A nanobody against a bacterial DUF1330 protein

We began with a nanobody, a single antibody domain, modelled with its three binding loops against a bacterial DUF1330 domain-containing protein. None of these binders was made or assayed, so every structure and outcome is a computed prediction.

Starting nanobody: QVQLVESGGGLVQAGDSLRLSCAASGLTGYIGLSGWFRQAPGREREFVASITRGRGRTYGTDSVKGRFAISRDNAKNTMYLQMNSLKPEDTAVYYCAADDLSLERYGWDYWGQGTQVTVSS

Target, possibly one domain of a larger protein: MAAYIIFDVEVTKPEMADDYLKLANESLTPFQSKTIVHGGVVEVLEGDWEPERVVVVEFESMEQARQWYMSPAYTKAKDILRRAASCNVILIEGV

Numbering runs sequentially along each chain and follows no antibody scheme. The nanobody's CDR2 faced an acidic patch, where Arg55 formed salt bridges with target Asp8, Glu10 and Glu52. CDR3 gathered around the target's Arg53 and reached a neighbouring helix, while CDR1 rested against target Gly40, Val41, Thr12 and Pro14. Both chains have an arginine at position 53, so I will always say whose it is. In each round, a script made one or two swaps in the best design so far, which I call the parent.

Round 1. R57N with G107P ranked far worse than the parent. In CDR2, Arg57 had formed a salt bridge with target Glu10, which neutral asparagine cannot do. In CDR3, Gly107 had only grazed target Pro14, but proline restricts the backbone and may have distorted the loop. The variant had no reliable pose, and either swap could have been responsible.

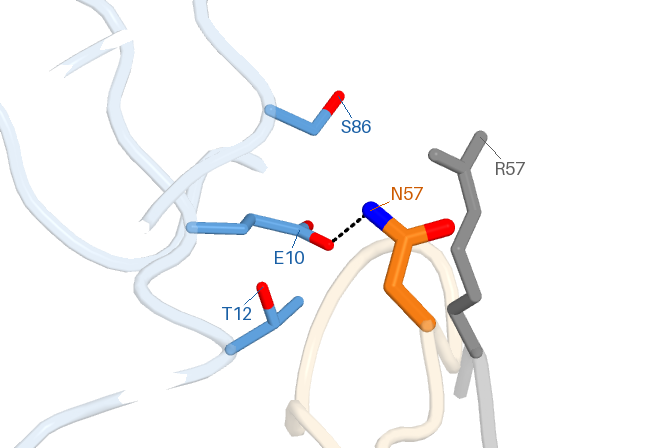
R57N near target Glu10 and Thr12, with the old side chain in gray, the new one in orange and target residues in blue. Each close-up shows one of several predicted models, with close polar atoms joined by dashes; only those that persist from model to model count as bonds in the text.

Round 2. T52D and R53L together underperformed badly in silico. The binder's Thr52 had hydrogen-bonded to target Glu10, and the backbone of its Arg53 to target Glu52. Adding an acid and removing a base probably made CDR2 a poor match for that acidic patch, although the model could not place the variant with confidence.

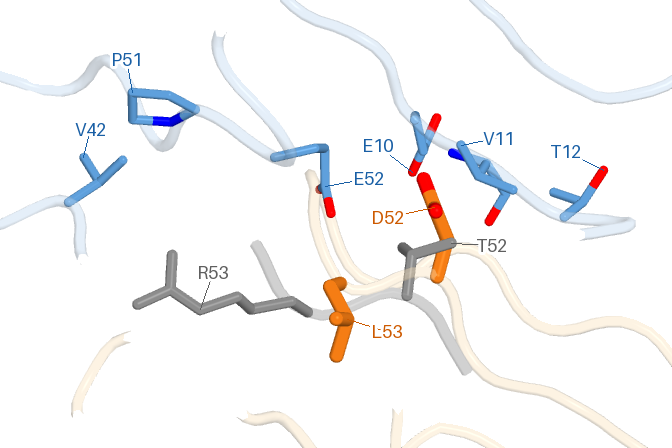
T52D and R53L, with the variant laid onto the parent's pose, near target Glu10, Pro51 and Glu52.

Round 3. W108N ranked worse. Trp108, in CDR3, had lain against target Pro14, a favourable kind of pairing between an aromatic face and a proline ring. Small, polar asparagine offers no such face, which may explain the decline, though its own position remained uncertain.

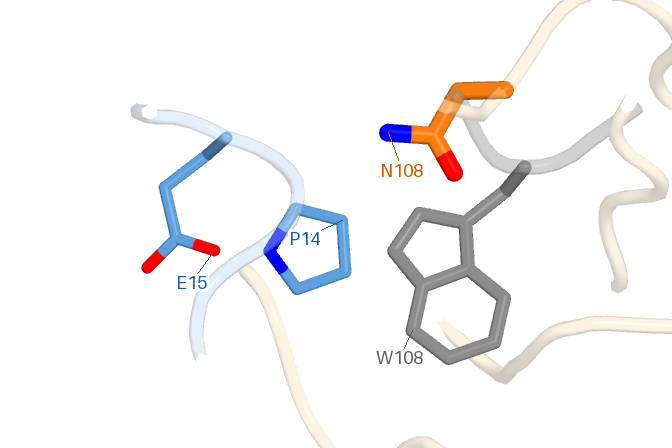
W108N beside target Pro14 and Glu15.

Round 4. With D99R, the design ranked far worse. Asp99 in CDR3 had formed a salt bridge with the target's Arg53. Reversing its charge presumably turned attraction into repulsion, and no dependable pose emerged.

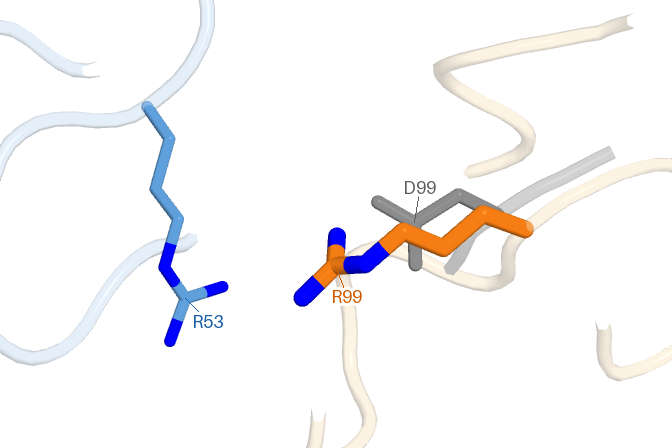
D99R and the target's Arg53.

Round 5. Y30L with Y106H fell far behind the parent in silico. Tyr30 in CDR1 had covered target Gly40 and Val41. Tyr106 in CDR3 had nestled among target Val11, Pro14, Ala17, Asp18, Leu21 and Arg53, with its backbone hydrogen-bonded to Asp18. Smaller, more polar histidine would probably fill that largely nonpolar hollow less well, but with paired swaps and an uncertain pose I cannot divide the blame. The starting design remained the parent.

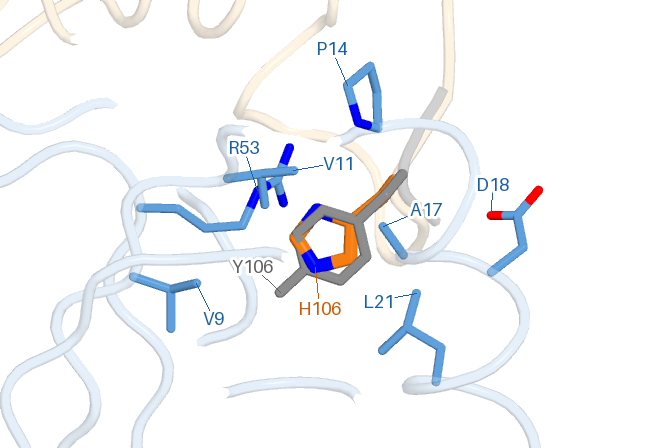
Y106H among target Val11, Pro14, Ala17, Asp18, Leu21 and Arg53.

Round 6. G54N with E104Y ranked better and became the new parent. In CDR2, Asn54 kept glycine's backbone hydrogen bond to target Glu52, lay against that residue, and added a bond to the backbone of target Pro51. In CDR3, Tyr104 rested against target His38 as glutamate had, now offering an aromatic ring. Either swap could have supplied the gain.

The surrounding bonds shifted too. Binder Thr52 switched from target Glu10 to Glu52, binder Tyr59 took up Glu10, and binder Arg55 reached the backbone of target Glu50. The backbone of binder Leu101 lost its bond to the target's Arg53.

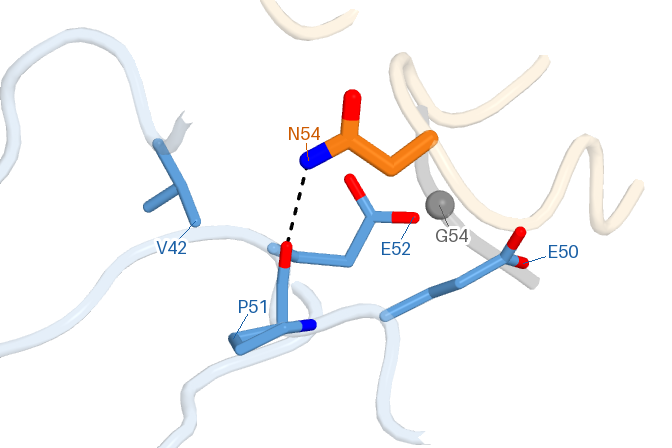
G54N beside target Glu50, Pro51 and Glu52.

Round 7. R55K with Y106F underperformed in silico and was dropped. Lys55 kept the salt bridge to target Glu10 but lost arginine's links to Asp8 and the Glu50 backbone, plausibly because a single amine cannot span as many partners as a guanidinium group. Phe106 stayed against target Val11, Ala17, Leu21 and Arg53 but lost Pro14 and Asp18. Elsewhere, binder Phe47 met Pro14, and Trp108 lost a hydrogen bond to target Glu15. Both conservative swaps thinned the contacts, and their effects cannot be separated.

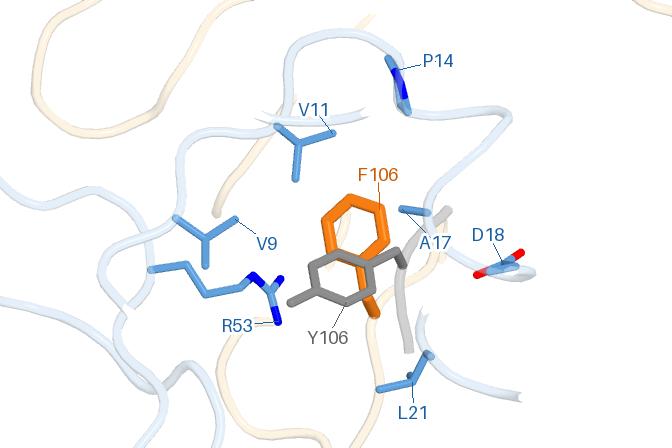
Y106F among target Val11, Pro14, Ala17, Asp18, Leu21 and Arg53.

Round 8. L101I outperformed the parent in silico and was carried forward. Leucine at this CDR3 position had leaned on the target's Arg53, whereas isoleucine touched both that residue and target Val41. Branching closer to the backbone seems to have suited the space between them. Binder Asn54 also gained a hydrogen bond to the backbone of target Glu52, although binder Leu33 lost touch with target Val11 and the backbone of binder Arg105 released the target's Arg53.

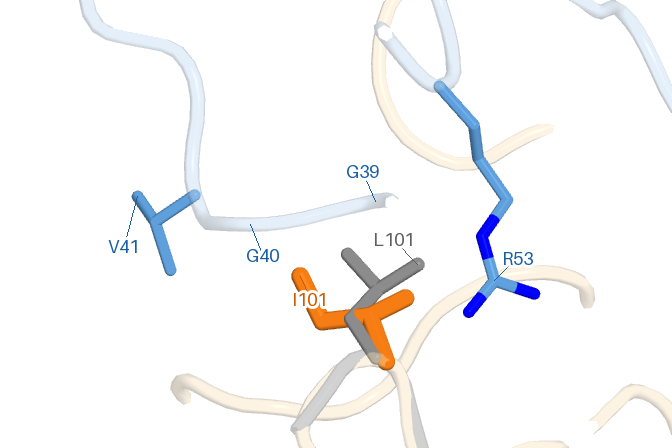
L101I near target Gly39, Gly40, Val41 and Arg53.

Round 9. I101A with R105D ranked far worse. Alanine was too short to keep isoleucine's hold on target Val41 and Arg53. Position 105 only skimmed the target before and after, but the swap put a negative charge near target Asp18. Binder Asn54 also lost its bond to the Glu52 backbone, and Tyr106 came away from target His38. Lost packing and charge repulsion were both plausible causes.

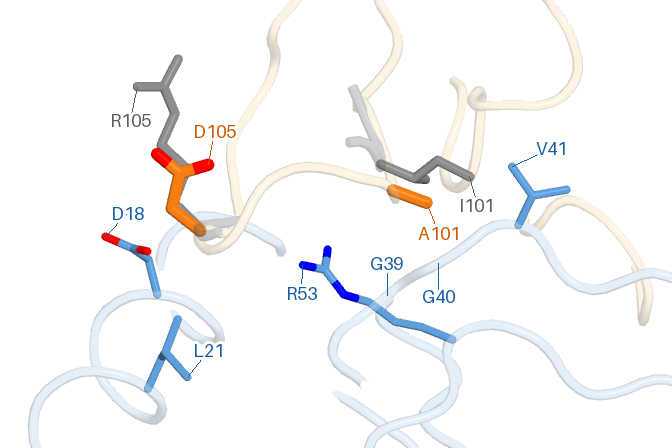
I101A and R105D, with target Asp18, Leu21, Val41 and Arg53.

Round 10. D109A ranked better, giving us a new parent. Neither aspartate nor alanine at this CDR3 position made a lasting contact with the target, yet the backbone of neighbouring Trp108 gained a hydrogen bond to target Glu15. The effect was presumably indirect, perhaps through loop shape or through removing a negative charge from a binder facing an acidic surface.

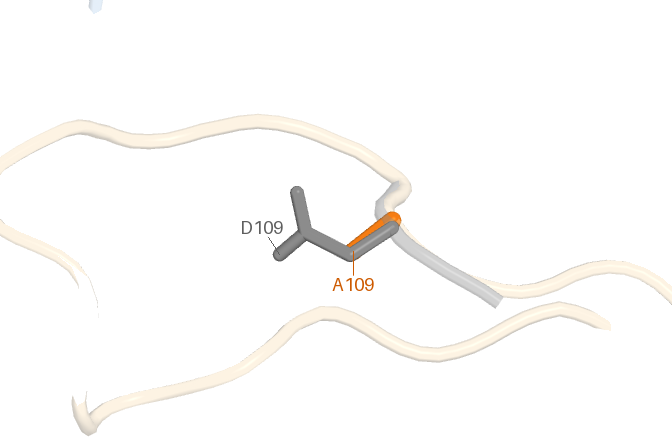
D109A, with no target residue close enough to be drawn.

Round 11. R53K in the binder's CDR2 ranked far worse, despite preserving the charge. Arginine had hydrogen-bonded to target Glu52 through its backbone, while lysine merely brushed that residue. Binder Asn54 lost its bond to the Glu52 backbone, and Tyr59 left target Glu10 and Thr12 for Lys13. Since lysine has the same backbone, I infer that the arginine side chain helped hold CDR2 in position.

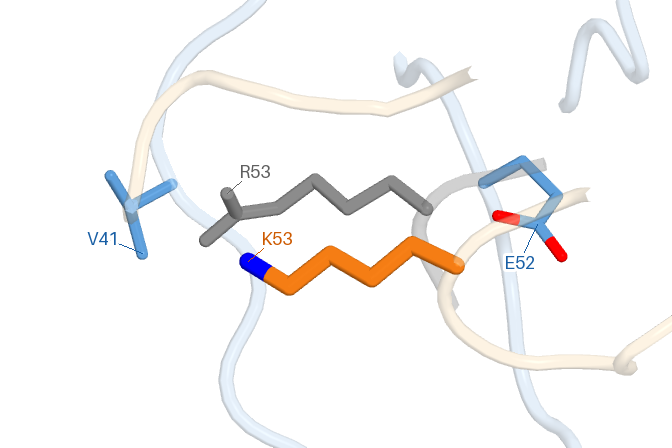
R53K in the binder, near target Val41 and Glu52.

Round 12. R105K also underperformed by a wide margin in silico. Both side chains made only glancing contact around target Asp18, Leu21 and Arg53, so the local contacts explain little. The visible changes were over in CDR2, where Thr52 returned from target Glu52 to Glu10, Tyr59 released Glu10, and Asn54 lost its bond to the Glu52 backbone. Positive charge alone was apparently not enough at position 105.

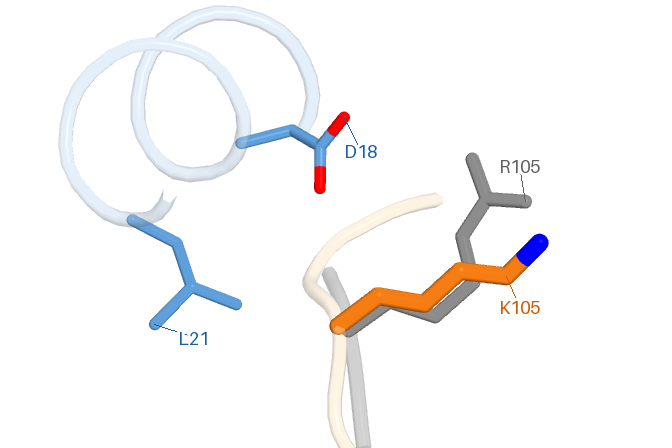
R105K near target Asp18 and Leu21.

Round 13. R105L ranked worse than the parent. Leucine actually made firmer contact than arginine, settling against target Val11, Ala17 and Tyr20. Meanwhile, binder Tyr106 lost its backbone bond to target Asp18, Ile101 left Val41, and Asn54 lost its bond to the Glu52 backbone. Leucine may have won its contacts by pulling the loop out of place. Taken with the lysine result, this suggests that arginine supported the loop's arrangement.

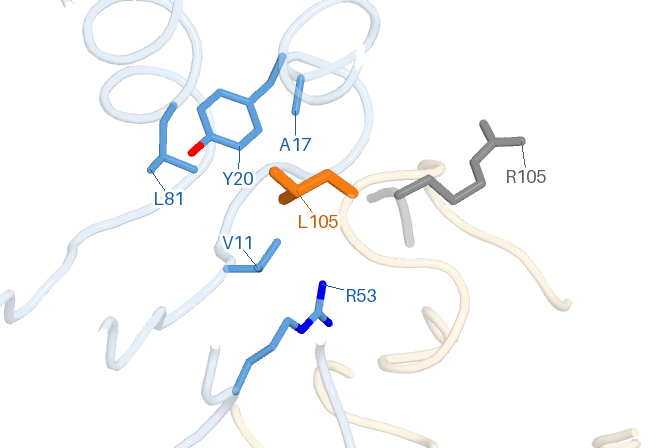
R105L, with the old binder laid onto the new pose, near target Val11, Ala17 and Tyr20.

Round 14. L103Y left the design ranking far worse. Leu103 in CDR3 had lightly touched target His38 and Arg53, while tyrosine pressed against His38, and binder Asp99 and Gly107 gained contacts with target Pro14. However, CDR2 lost the bonds from Thr52 and Asn54 that had gone in round 12, along with Tyr59's bond to Glu10. The larger ring probably shifted how the whole nanobody sat.

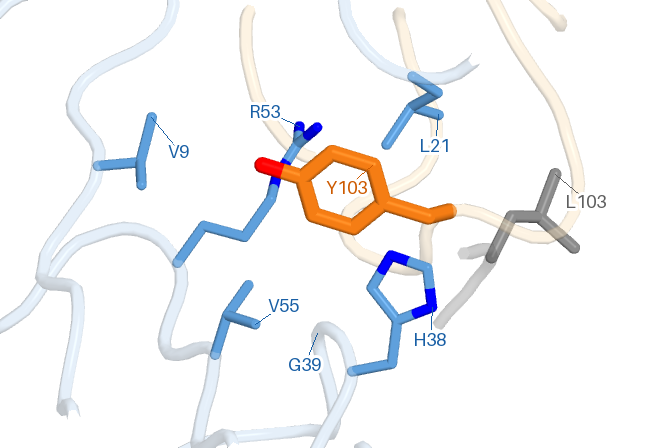
L103Y, with the old binder laid onto the new pose, near target Leu21, His38 and Arg53.

Round 15. Y104R performed far worse in silico. Arginine kept tyrosine's contact with target His38 and even added a hydrogen bond to it. But binder Tyr106 lost His38, Tyr59 lost Glu10, and Asn54 lost its bond to the Glu52 backbone. A neutral ring may suit this site better than a flexible positive side chain, particularly with the target's Arg53 in the vicinity.

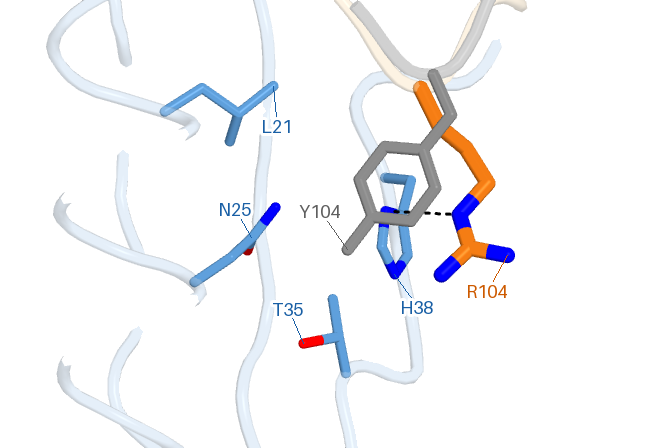
Y104R near target Leu21, Asn25, Thr35 and His38.

Round 16. G107S ranked worse. Glycine had grazed target Pro14 and Glu15, and serine grazed only Pro14. Farther away, binder Ile101 came off the target's Arg53, Thr52 moved back to Glu10, and Tyr59 lost its bond there. The loop may need glycine's backbone freedom, an idea that also fits the proline variant in round 1.

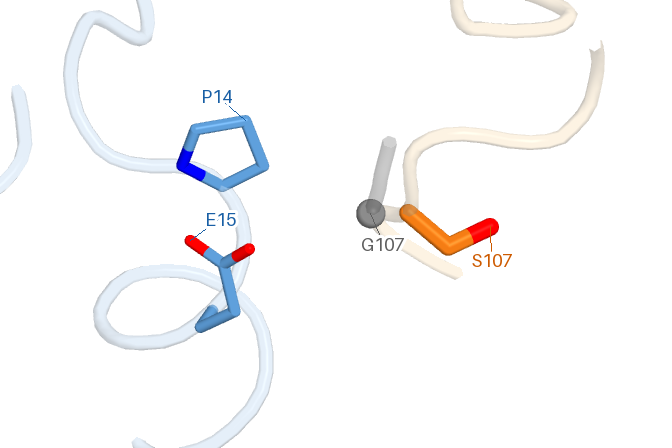
G107S beside target Pro14 and Glu15.

Round 17. Y30N underperformed the parent in silico. Tyrosine in CDR1 had rested on target Val41, but asparagine made no persistent contact. Binder Ile101 also lost the target's Arg53, while Asn54 and Trp108 each lost a hydrogen bond. The large ring probably helped steady this edge of the interface.

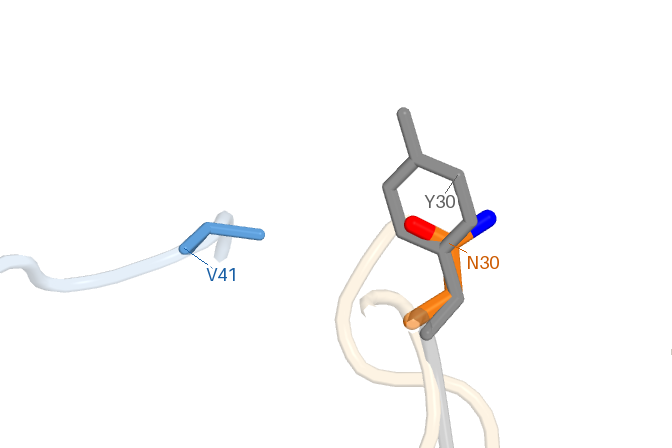
Y30N beside target Val41.

The best design overall came from round 10 and carried G54N, E104Y, L101I and D109A. It ranked far better than the starting nanobody, and its interface was predicted with confidence.

Final nanobody: QVQLVESGGGLVQAGDSLRLSCAASGLTGYIGLSGWFRQAPGREREFVASITRNRGRTYGTDSVKGRFAISRDNAKNTMYLQMNSLKPEDTAVYYCAADDISLYRYGWAYWGQGTQVTVSS

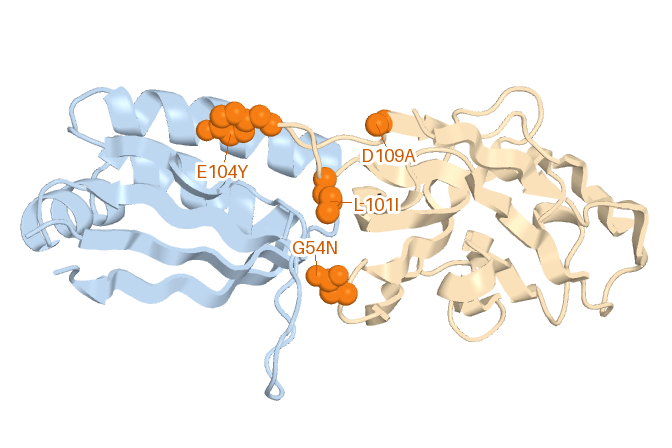
The whole final complex, with the target in pale blue, the binder in pale orange and the side chains that differ from the start as orange spheres.

So what does this target want from a binder? Against its acidic patch of Asp8, Glu10 and Glu52, the predictions favor a basic, hydrogen-bonding CDR2. The best design had arginines at 53, 55 and 57, supported by Thr52, Asn54 and Tyr59, although only position 53 was varied alone. Against the target's Arg53, they favor an acid at binder position 99 and a branched hydrophobic residue at 101, with isoleucine also reaching target Val41.

Around these charges, the predictions favor aromatic binder residues: Tyr30 on Val41, Tyr104 on His38, Tyr106 in the hollow by Val11, Ala17 and Leu21, and Trp108 on Pro14. Leu103, Arg105 and Gly107 were worth keeping despite their light contacts, and alanine was preferred to aspartate at 109.

The predictions argue against reversing the charge at 99, shrinking the rings at 30 and 108, adding bulk at 103, or treating lysine as interchangeable with arginine. They also caution against valuing a new contact in isolation, since several swaps gained one locally while the design lost bonds elsewhere and ranked worse.